# A nanobody interface on thioredoxin

The target is thioredoxin from Gammaproteobacteria, a member of a family of small proteins that carry out thiol-disulfide exchange. The site is a patch of loops and helix surface, mixing hydrophobic side chains, acidic residues and accessible backbone.

Target sequence: MGIDGERYISGDNMKSLLKFEADWCGPCQQLKPIVKQHISDHPDVVLDTVNVDDPQRADLVVEHGVRAIPTLVLLEDGEVKARHQSTLPAPQLDVFVSQ

Starting nanobody (VHH, 118 residues): EVQLQASGGGLVQPGGSLRLSCAASGIIISTSVMSWYRQAPGKQREVVATIYVDGSTKYQDSVEGRFTISRDMAKNTVYLQMNSLKPEDTAVYFCNAIDVARGNLFYWGQGTQVTVSS

A model of the two together, with the target as the first chain:
């Protein structure tokens, strides 16, 4: 009965953070160090950075209905859990990813 | 209301040329990042060419040297000159705008069909 701590933590749920950005996007540059620090503090969260100018990843812009950059998409086991448009400060990122 | 009206598609033989136009309203193209995308049947949509606010351009490798993106600020219109067309260029072509001055918002036009066939 109850959840083993190791099994509870062991990746039964894989979290991924998909970040849509471009090199020319000022707010994207502001978000970059915030996300980098969060990933450093939470190694169980996988970051996938999508440059909207990359021809090989442009389909993801359409697939995820991106309407502005930066945009963050939180995935758990491949399913979209939440989305956020624009930059955000670190405490709000922590809340966003904890969903 | 932002509208992007793409036109200029059609049927052309391999080696031929077409010029696509994207007339914009409700958005100023000189302060927007303008791109052409394409989607072939059964394939994912891909970016083909982009013109940035400063006028610099970027192209997908497969079209570089054959396609040219350009702008007419007076007509608020973006063009894609497509030369040396190949069957693999067959797709629906879409105009896209990112309004950098107003929150980097994305806008899409309806597509125009380009068919390259002998």
């Amino acid at each position: 009965m109850g959840i083993d701590g190791e099994r509870y933590i062991s990746g039964d749920n894989m979290k991924s953070l998909l970040k849509f950005e471009a090199d020319w996007c000022g707010p994207c540059q502001q978000l970059k160090p915030i996300v980098k620090q969060h990933i450093s503090d939470h190694p169980d969260v996988v970051l996938d950075t999508v440059n909207v100018d990359d021809p090989q990843r442009a389909d993801l812009v359409v697939e995820h209905g991106v309407r502005a950059i930066p945009t963050l998409v939180l995935l758990e086991d491949g399913e979209v859990k939440a989305r956020h448009q624009s930059t955000l400060p670190a405490p709000q990122l922590d809340v966003f990813v904890s969903q | 209301e932002v509208q992007l009206q793409a036109s200029g598609g059609g049927l052309v033989q391999p080696g031929g040329s077409l010029r696509l136009s994207c007339a914009a309203s409700g958005i100023i193209i000189s302060t927007s990042v303008m791109s052409w995308y394409r989607q072939a049947p059964g394939k994912q949509r891909e970016v083909v060419a982009t013109i940035y606010v400063d006028g610099s351009t970027k192209y997908q490798d497969s079209v570089e040297g054959r396609f040219t993106i350009s702008r007419d600020m007076a007509k608020n219109t973006v063009y894609l000159q497509m030369n040396s067309l190949k069957p693999e260029d067959t797709a629906v072509y879409f105009c896209n705008a990112i309004d950098v001055a107003r929150g980097n918002l994305f806008y899409w036009g309806q597509g125009t069909q380009v068919t390259v066939s002998s």

Numbering is sequential along each chain and follows no antibody scheme. All structures and binding effects here are computed estimates that await experimental testing.

At the start, binder Val33 (CDR1), Tyr52 (CDR2), Ile98 and Val100 (both CDR3) gather around target Trp24. Further along CDR3, Asn104 and Phe106 meet the target loop from Val66 to Ile69. Framework residues Tyr37, Gln44, Arg45, Val47 and Trp108 cover target Pro55, Ala58, Asp59 and Val62. Each step mutates the parent, meaning the best design so far, and only an improvement replaces it.

## CDR2 and CDR3 at the target loops

Step 1 is Tyr52Leu+Val100Met+Asn104Leu. In the parent, Tyr52 and Val100 rest against target Trp24, Tyr52 hydrogen-bonds to target Asp53, and Asn104 bonds to the backbone of target Ile69. In this variant, the predicted interaction is greatly weakened. No reliable pose emerges. Losing polar side chains may matter, but the mutations cannot be judged separately.

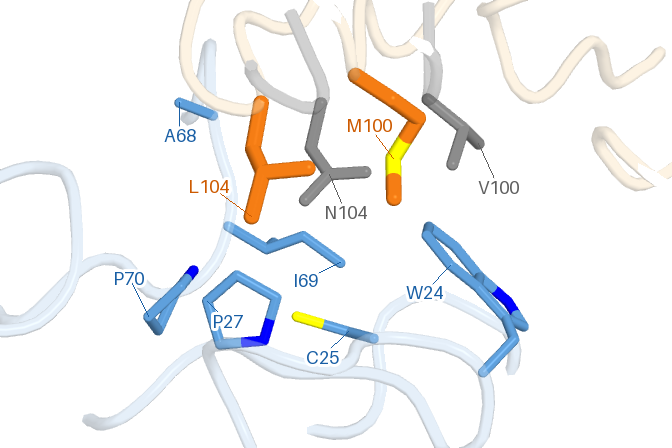
Asn104Leu and Val100Met near target Trp24, Pro27 and Ile69, with old side chains gray, new ones orange and target residues blue. These views use one predicted model apiece and draw its polar contacts as dashes; the discussion ignores those that don't recur across predictions.

Step 2, Tyr52Glu, changes only the ring that lies against target Trp24 and bonds to Asp53. Its computed effect, relative to the parent, is to reduce binding sharply. The binder's placement becomes uncertain. Glutamate removes aromatic surface and would bring negative charge near an aspartate, both plausible costs.

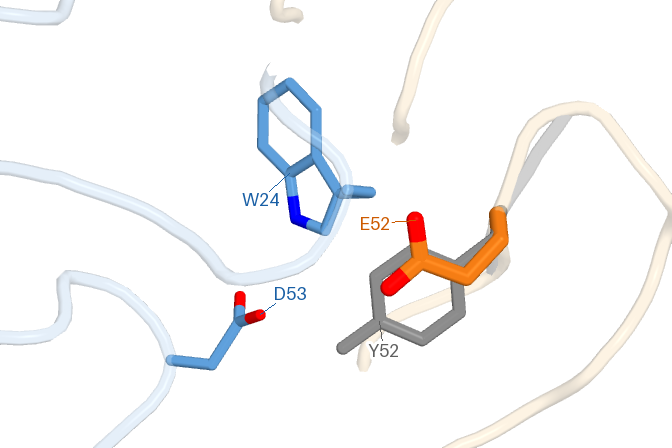
Tyr52Glu overlaid on the parent's pose, beside target Trp24 and Asp53.

Step 3, Asn104Val, replaces the CDR3 amide that touches target Ile69 and bonds to its backbone. For this binder, the mutation is predicted to hinder binding severely. There is no dependable pose to inspect, but valine's side chain cannot hydrogen-bond, and its branching close to the backbone may fit poorly.

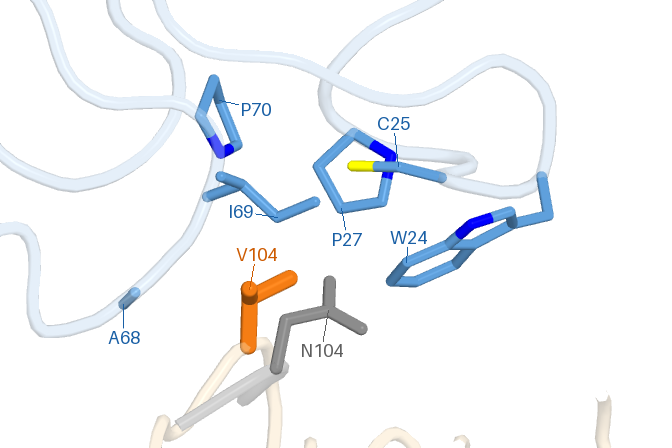
Asn104Val overlaid on the parent's pose, near target Trp24, Pro27 and Ile69.

## CDR1 and the neighboring loops

Step 4 is Val33Arg+Gly103Tyr+Leu105Phe. Val33 sits against target Trp24, while in CDR3 Gly103 grazes target Ala68 and Ile69, and Leu105 grazes Arg67 and Ala68. The call here is that predicted binding is about flat, so the parent stays. Arg33 keeps the Trp24 contact and adds a salt bridge to target Asp53, Phe105 settles against Ala68, and Tyr103 remains peripheral. These added contacts do not explain the lack of gain.

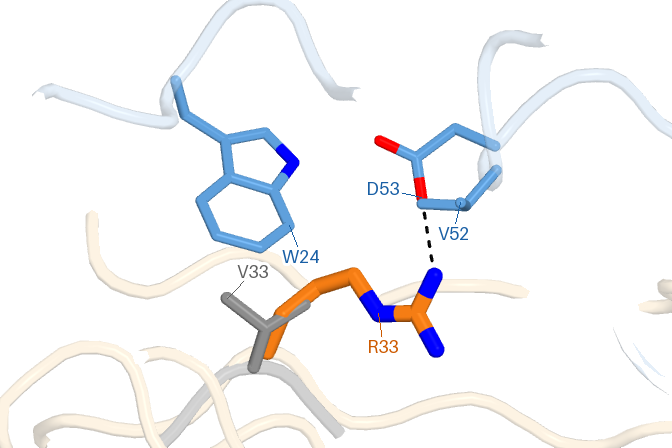
Val33Arg beside target Trp24, Val52 and Asp53.

Step 5, Val33Phe+Tyr52Asn+Asn104Leu, alters side chains that meet target Trp24, Asp53 and Ile69. Bearing these mutations, the binder is expected to bind far less strongly. Its position is unresolved. Like step 1, this variant loses both Tyr52 and Asn104, so it says little about Phe33 itself.

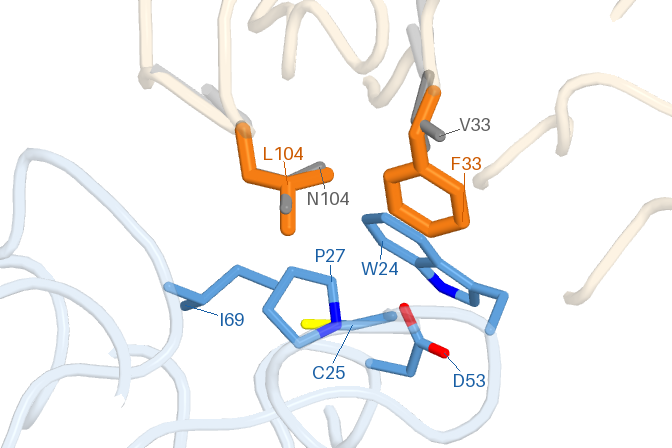
Asn104Leu and Val33Phe with target Trp24, Asp53 and Ile69.

## Around target Trp24 and the Val66 to Ile69 loop

Step 6 is Phe106Ile. The CDR3 phenylalanine spans target Val61 and the stretch from Val66 to Ile69, and makes a backbone-to-backbone hydrogen bond with Arg67. In this variant, the modelled interaction is strengthened, and it becomes the parent. Ile106 keeps that bond and the packing with Val66, Arg67 and Ala68, but gives up Val61 and Ile69. A compact hydrophobe may sit more comfortably against this loop despite its shorter reach.

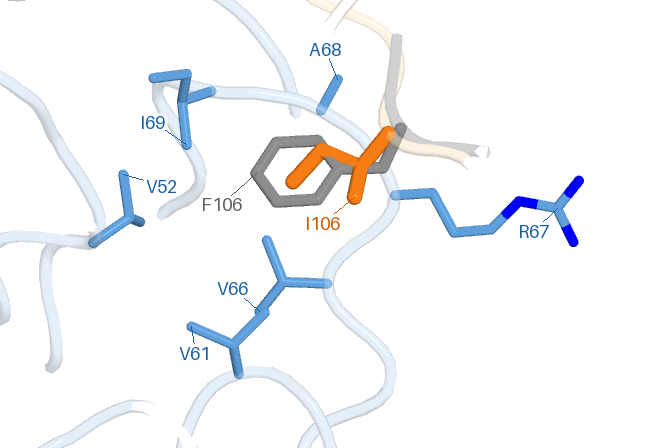
Phe106Ile among target Val61, Val66, Arg67, Ala68 and Ile69.

Step 7, Val33Pro, changes the CDR1 contact with target Trp24. What this does to predicted binding is reduce it greatly. Pro33 still touches Trp24, so contacts do not account for the loss. Proline restricts the backbone and lacks an amide hydrogen, which may disturb the end of CDR1.

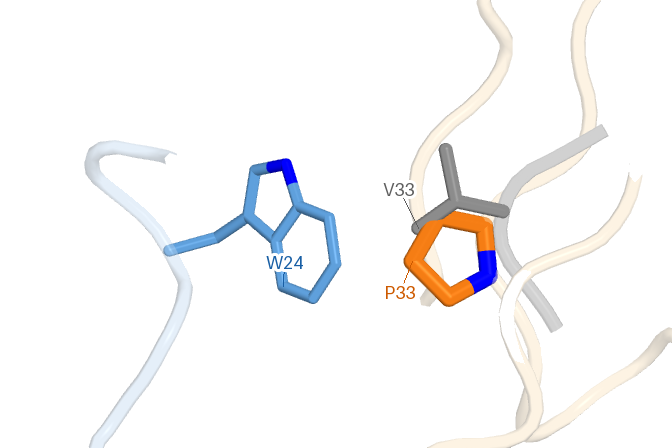
Val33Pro next to target Trp24.

Step 8 is Asn104Tyr. In the current parent, the asparagine lies against target Ile69 and bonds to its backbone through both side chain and main chain. For this binder, the mutation is computed to help binding greatly, and it is carried forward with Ile106. Tyr104 retains the main-chain bond, spreads across target Trp24, Cys25, Pro27 and Ile69, and hydrogen-bonds to the backbone of Gly26. The likely advantage is a broad ring with a polar tip that bridges both target segments, something valine could not offer.

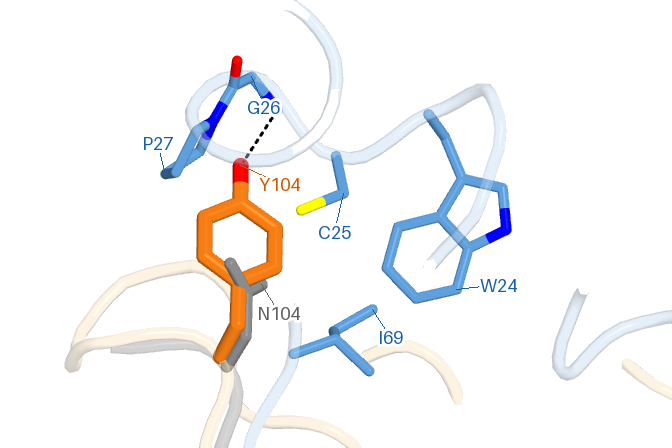
Asn104Tyr with target Trp24, Cys25, Gly26, Pro27 and Ile69.

## Outer CDR1 and the target Asp53 edge

Step 9, Ile28Thr, changes a CDR1 residue with no persistent target contact. The call is that modelled binding is essentially flat, and the parent is retained. Thr28 also stays clear of the target, which probably explains why a more polar side chain matters little.

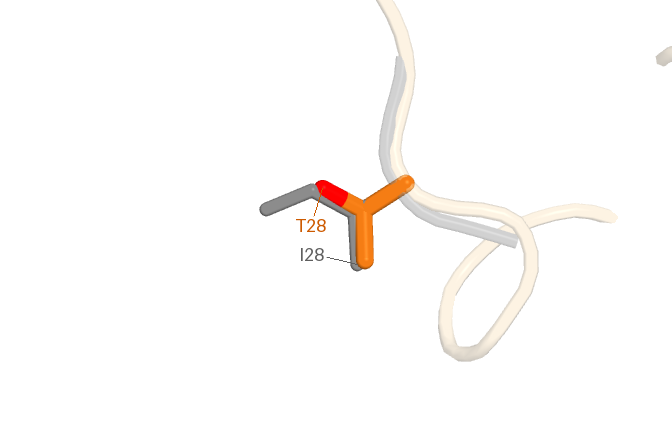
Ile28Thr, with no target residue near enough to draw.

Step 10, Lys58Leu, replaces a CDR2 lysine that only brushes target Asp53. With this mutation, the binder is predicted to bind about as strongly as before, so it is not adopted. Leu58 is just as marginal a contact, suggesting that the lysine's charge contributes little.

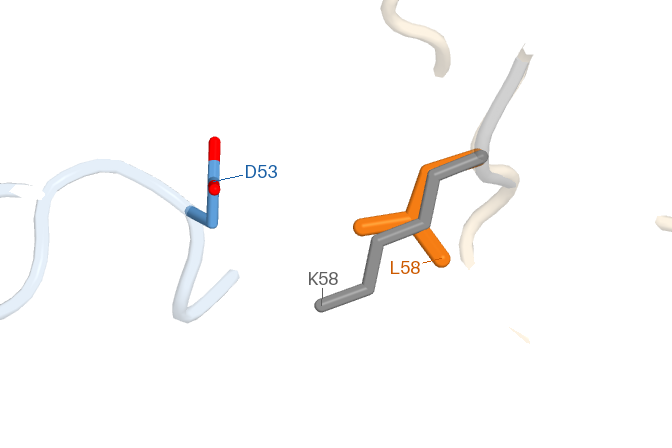
Lys58Leu near target Asp53.

Step 11 applies Tyr52Glu to the current parent, where the tyrosine still meets target Trp24 and bonds to Asp53. In this variant, the computed interaction is weakened. Glu52 loses Asp53 and scarcely reaches Trp24, although binder Tyr37 gains a hydrogen bond to the backbone of target Val52. Lost packing and charge repulsion remain likely causes. The penalty is smaller than in step 2, perhaps because the revised CDR3 holds the binder in place.

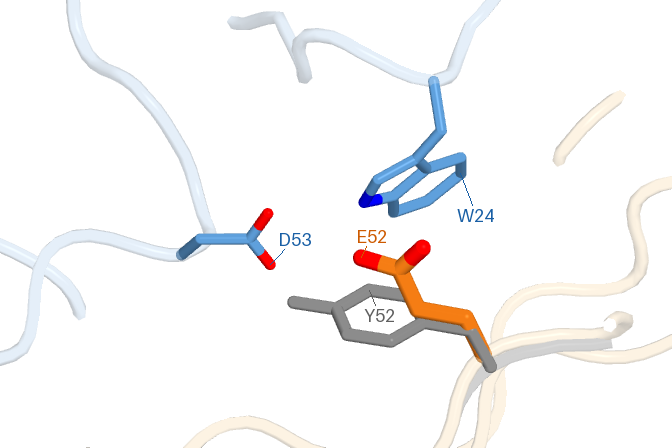
Tyr52Glu beside target Trp24 and Asp53.

## The CDR3 flanks and their surroundings

Step 12, Ile98Pro, changes an early CDR3 residue that now touches both target Trp24 and Ile69. Relative to the parent, the expected effect is a steep reduction in binding. No trustworthy pose results. Proline may both remove hydrophobic reach and distort the backbone leading into the loop.

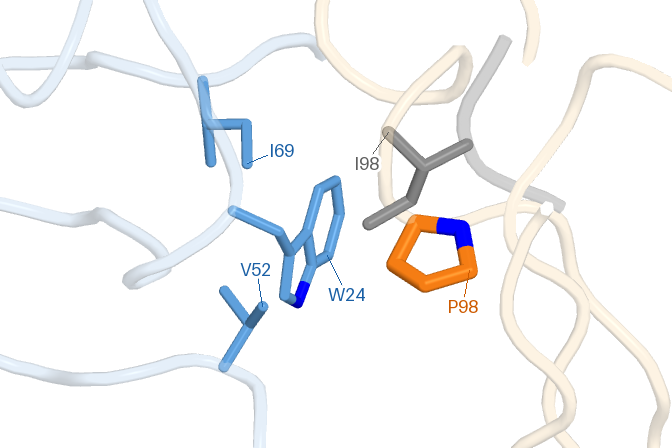
Ile98Pro overlaid on the parent's pose, with target Trp24, Val52 and Ile69.

Step 13 is Val33Asn+Tyr52Trp+Ile106Glu. Val33 and Tyr52 flank target Trp24, and Ile106 lies along target Val66, Arg67 and Ala68. The combination is predicted to hinder binding badly. The complex has no well-defined arrangement. A charge in the hydrophobic contact at position 106 or extra bulk at 52 could be responsible, but neither is isolated.

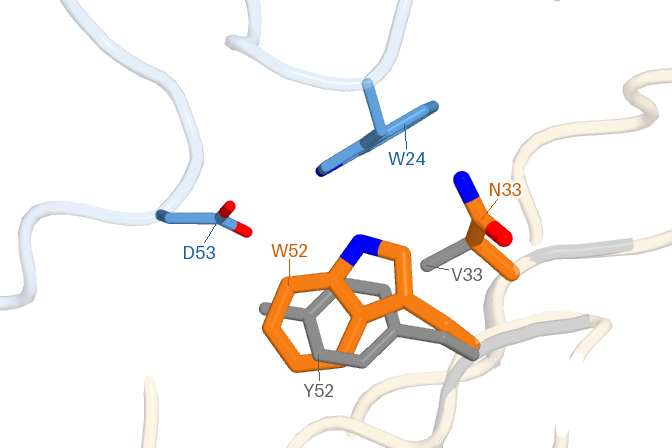
Tyr52Trp and Val33Asn overlaid on the parent's pose, near target Trp24 and Asp53.

Step 14, Ile106Leu, swaps the side chain touching target Val66, Arg67 and Ala68 for its isomer. The call is that predicted binding is down. Leu106 keeps Arg67, Ala68 and the backbone bond but loses Val66, and binder Val100 comes away from target Trp24. Since size is unchanged, the position of the branch appears to matter.

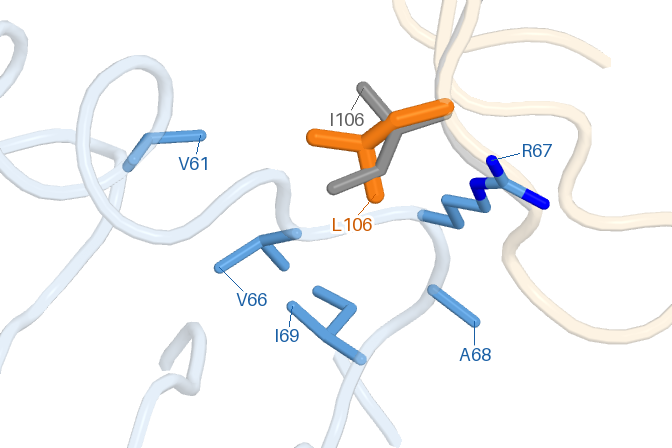
Ile106Leu beside target Val66, Arg67 and Ala68.

Step 15, Ile106Phe, restores the starting residue against that same target stretch, now with Tyr104 present. Carrying this mutation, the binder is modelled to bind less strongly. Phe106 regains target Val61 and Ile69 and keeps the Arg67 bond. This agrees with step 6 and suggests that fit matters more here than breadth of contact.

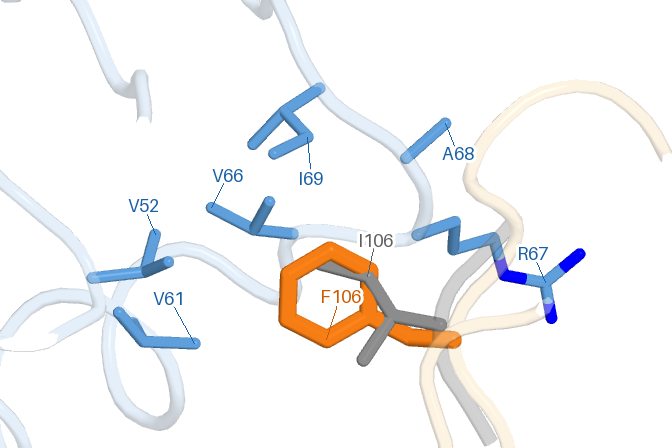
Ile106Phe among target Val61, Val66, Arg67, Ala68 and Ile69.

Step 16 is Val33Trp+Ile98Leu+Ile106Tyr, at positions that together cover target Trp24 and Val66 through Ile69. In this variant, the predicted interaction is much weakened. The binder cannot be placed with confidence. Larger rings and altered branching may crowd the interface, though no single mutation can be blamed.

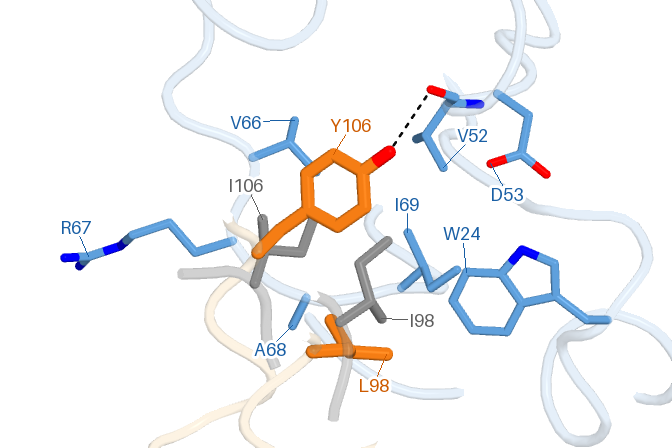
Ile106Tyr and Ile98Leu with target Trp24 and Val66 through Ile69.

Step 17, Ile98Val, trims a carbon from the side chain touching target Trp24 and Ile69. Its computed effect is to reduce binding. Val98 keeps Trp24 but loses Ile69. Binder Tyr52 also stops packing against target Asp53, and Tyr104 loses its bond to target Gly26, so isoleucine's extra length may help seat the surrounding residues.

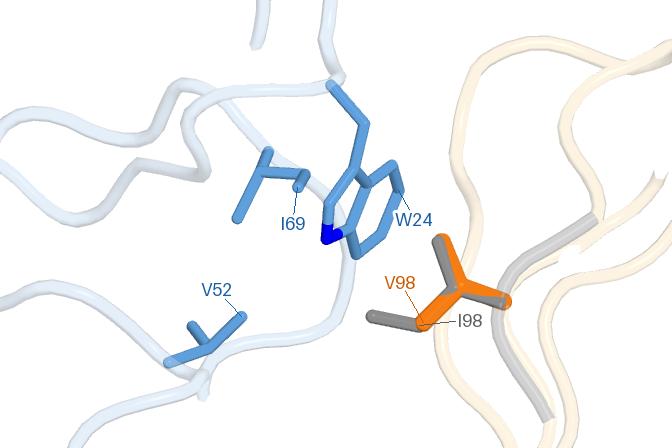
Ile98Val near target Trp24, Val52 and Ile69.

## CDR2 against target Trp24 and Asp53

Step 18, Tyr52Phe, removes the hydroxyl from the residue that contacts target Trp24 and bonds to Asp53. For this binder, the change is expected to hinder binding. Phe52 holds on to Trp24 but loses Asp53, which suggests that the position needs a hydrogen-bonding group as well as a ring.

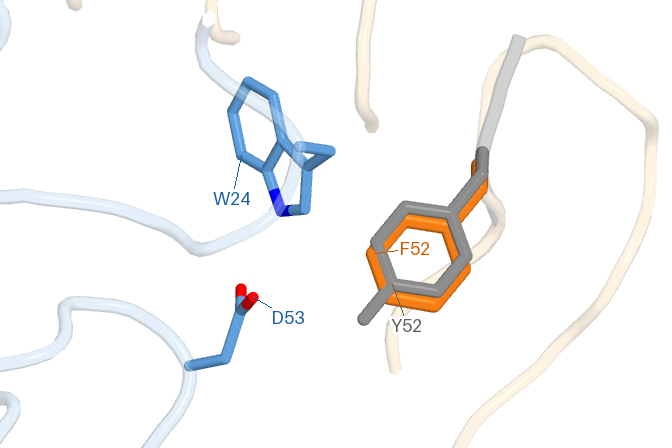
Tyr52Phe beside target Trp24 and Asp53.

Step 19 is Ile28Thr+Tyr52His+Lys58Leu. In the parent, Ile28 has no lasting target contact, Tyr52 engages target Trp24 and Asp53, and Lys58 skims Asp53. The call is that predicted binding is up, and all three mutations are kept. His52 rests on Trp24 and hydrogen-bonds to Asp53, Leu58 now packs against Asp53, and Thr28 remains outside the interface. The smaller ring may let leucine approach while preserving the polar bond. Ile28Thr and Lys58Leu are each about neutral alone, but Tyr52His is never tested alone, so the gain belongs to the combination.

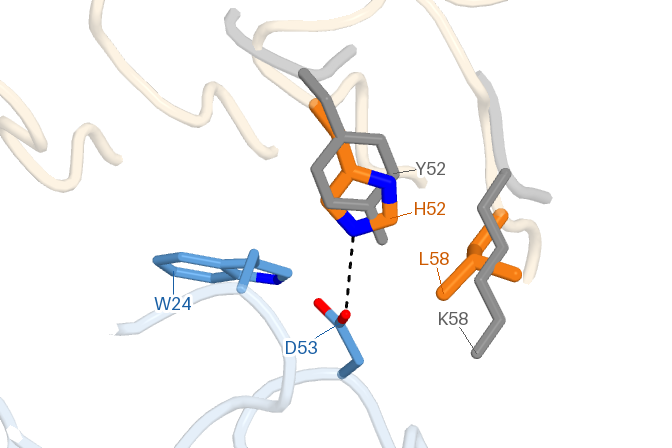
Tyr52His and Lys58Leu with target Trp24 and Asp53.

## The whole interface

The best design overall carries Ile28Thr+Tyr52His+Lys58Leu+Asn104Tyr+Phe106Ile. It is predicted to bind far better than the start, and its interface is modelled with confidence.

Final sequence: EVQLQASGGGLVQPGGSLRLSCAASGITISTSVMSWYRQAPGKQREVVATIHVDGSTLYQDSVEGRFTISRDMAKNTVYLQMNSLKPEDTAVYFCNAIDVARGYLIYWGQGTQVTVSS

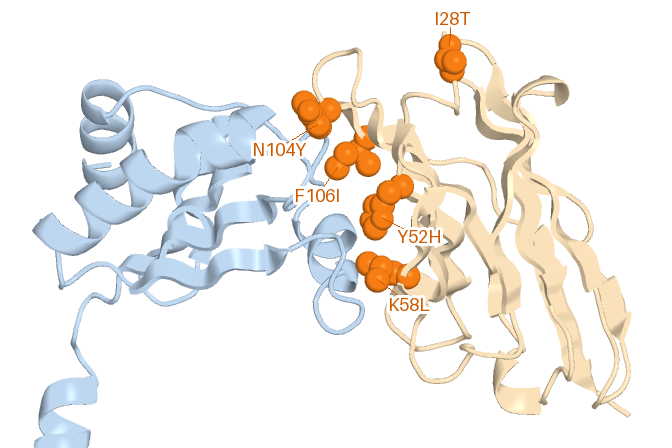
The final complex, with the target pale blue, the binder pale orange and side chains that differ from the start as orange spheres.

The predictions favor a binder that surrounds target Trp24 and pairs its CDR3 backbone with target Arg67 and Ile69. The largest gain comes from tyrosine at binder position 104, which links the target's Trp24 to Pro27 segment with Ile69. Isoleucine is preferred at binder position 106 over leucine or phenylalanine, and at 98 over valine. Position 52 favors a ring that can also hydrogen-bond to target Asp53, either tyrosine or, alongside Thr28 and Leu58, histidine. Binder Val33 and Val100 complete the hydrophobic cover on Trp24, and the framework contacts persist, though no step tests them.

The predictions disfavor glutamate or phenylalanine at binder position 52, proline at 33 or 98, and valine at 104. Every variant that replaces several of these central residues at once fares much worse, and added contacts alone do not reliably improve predicted binding.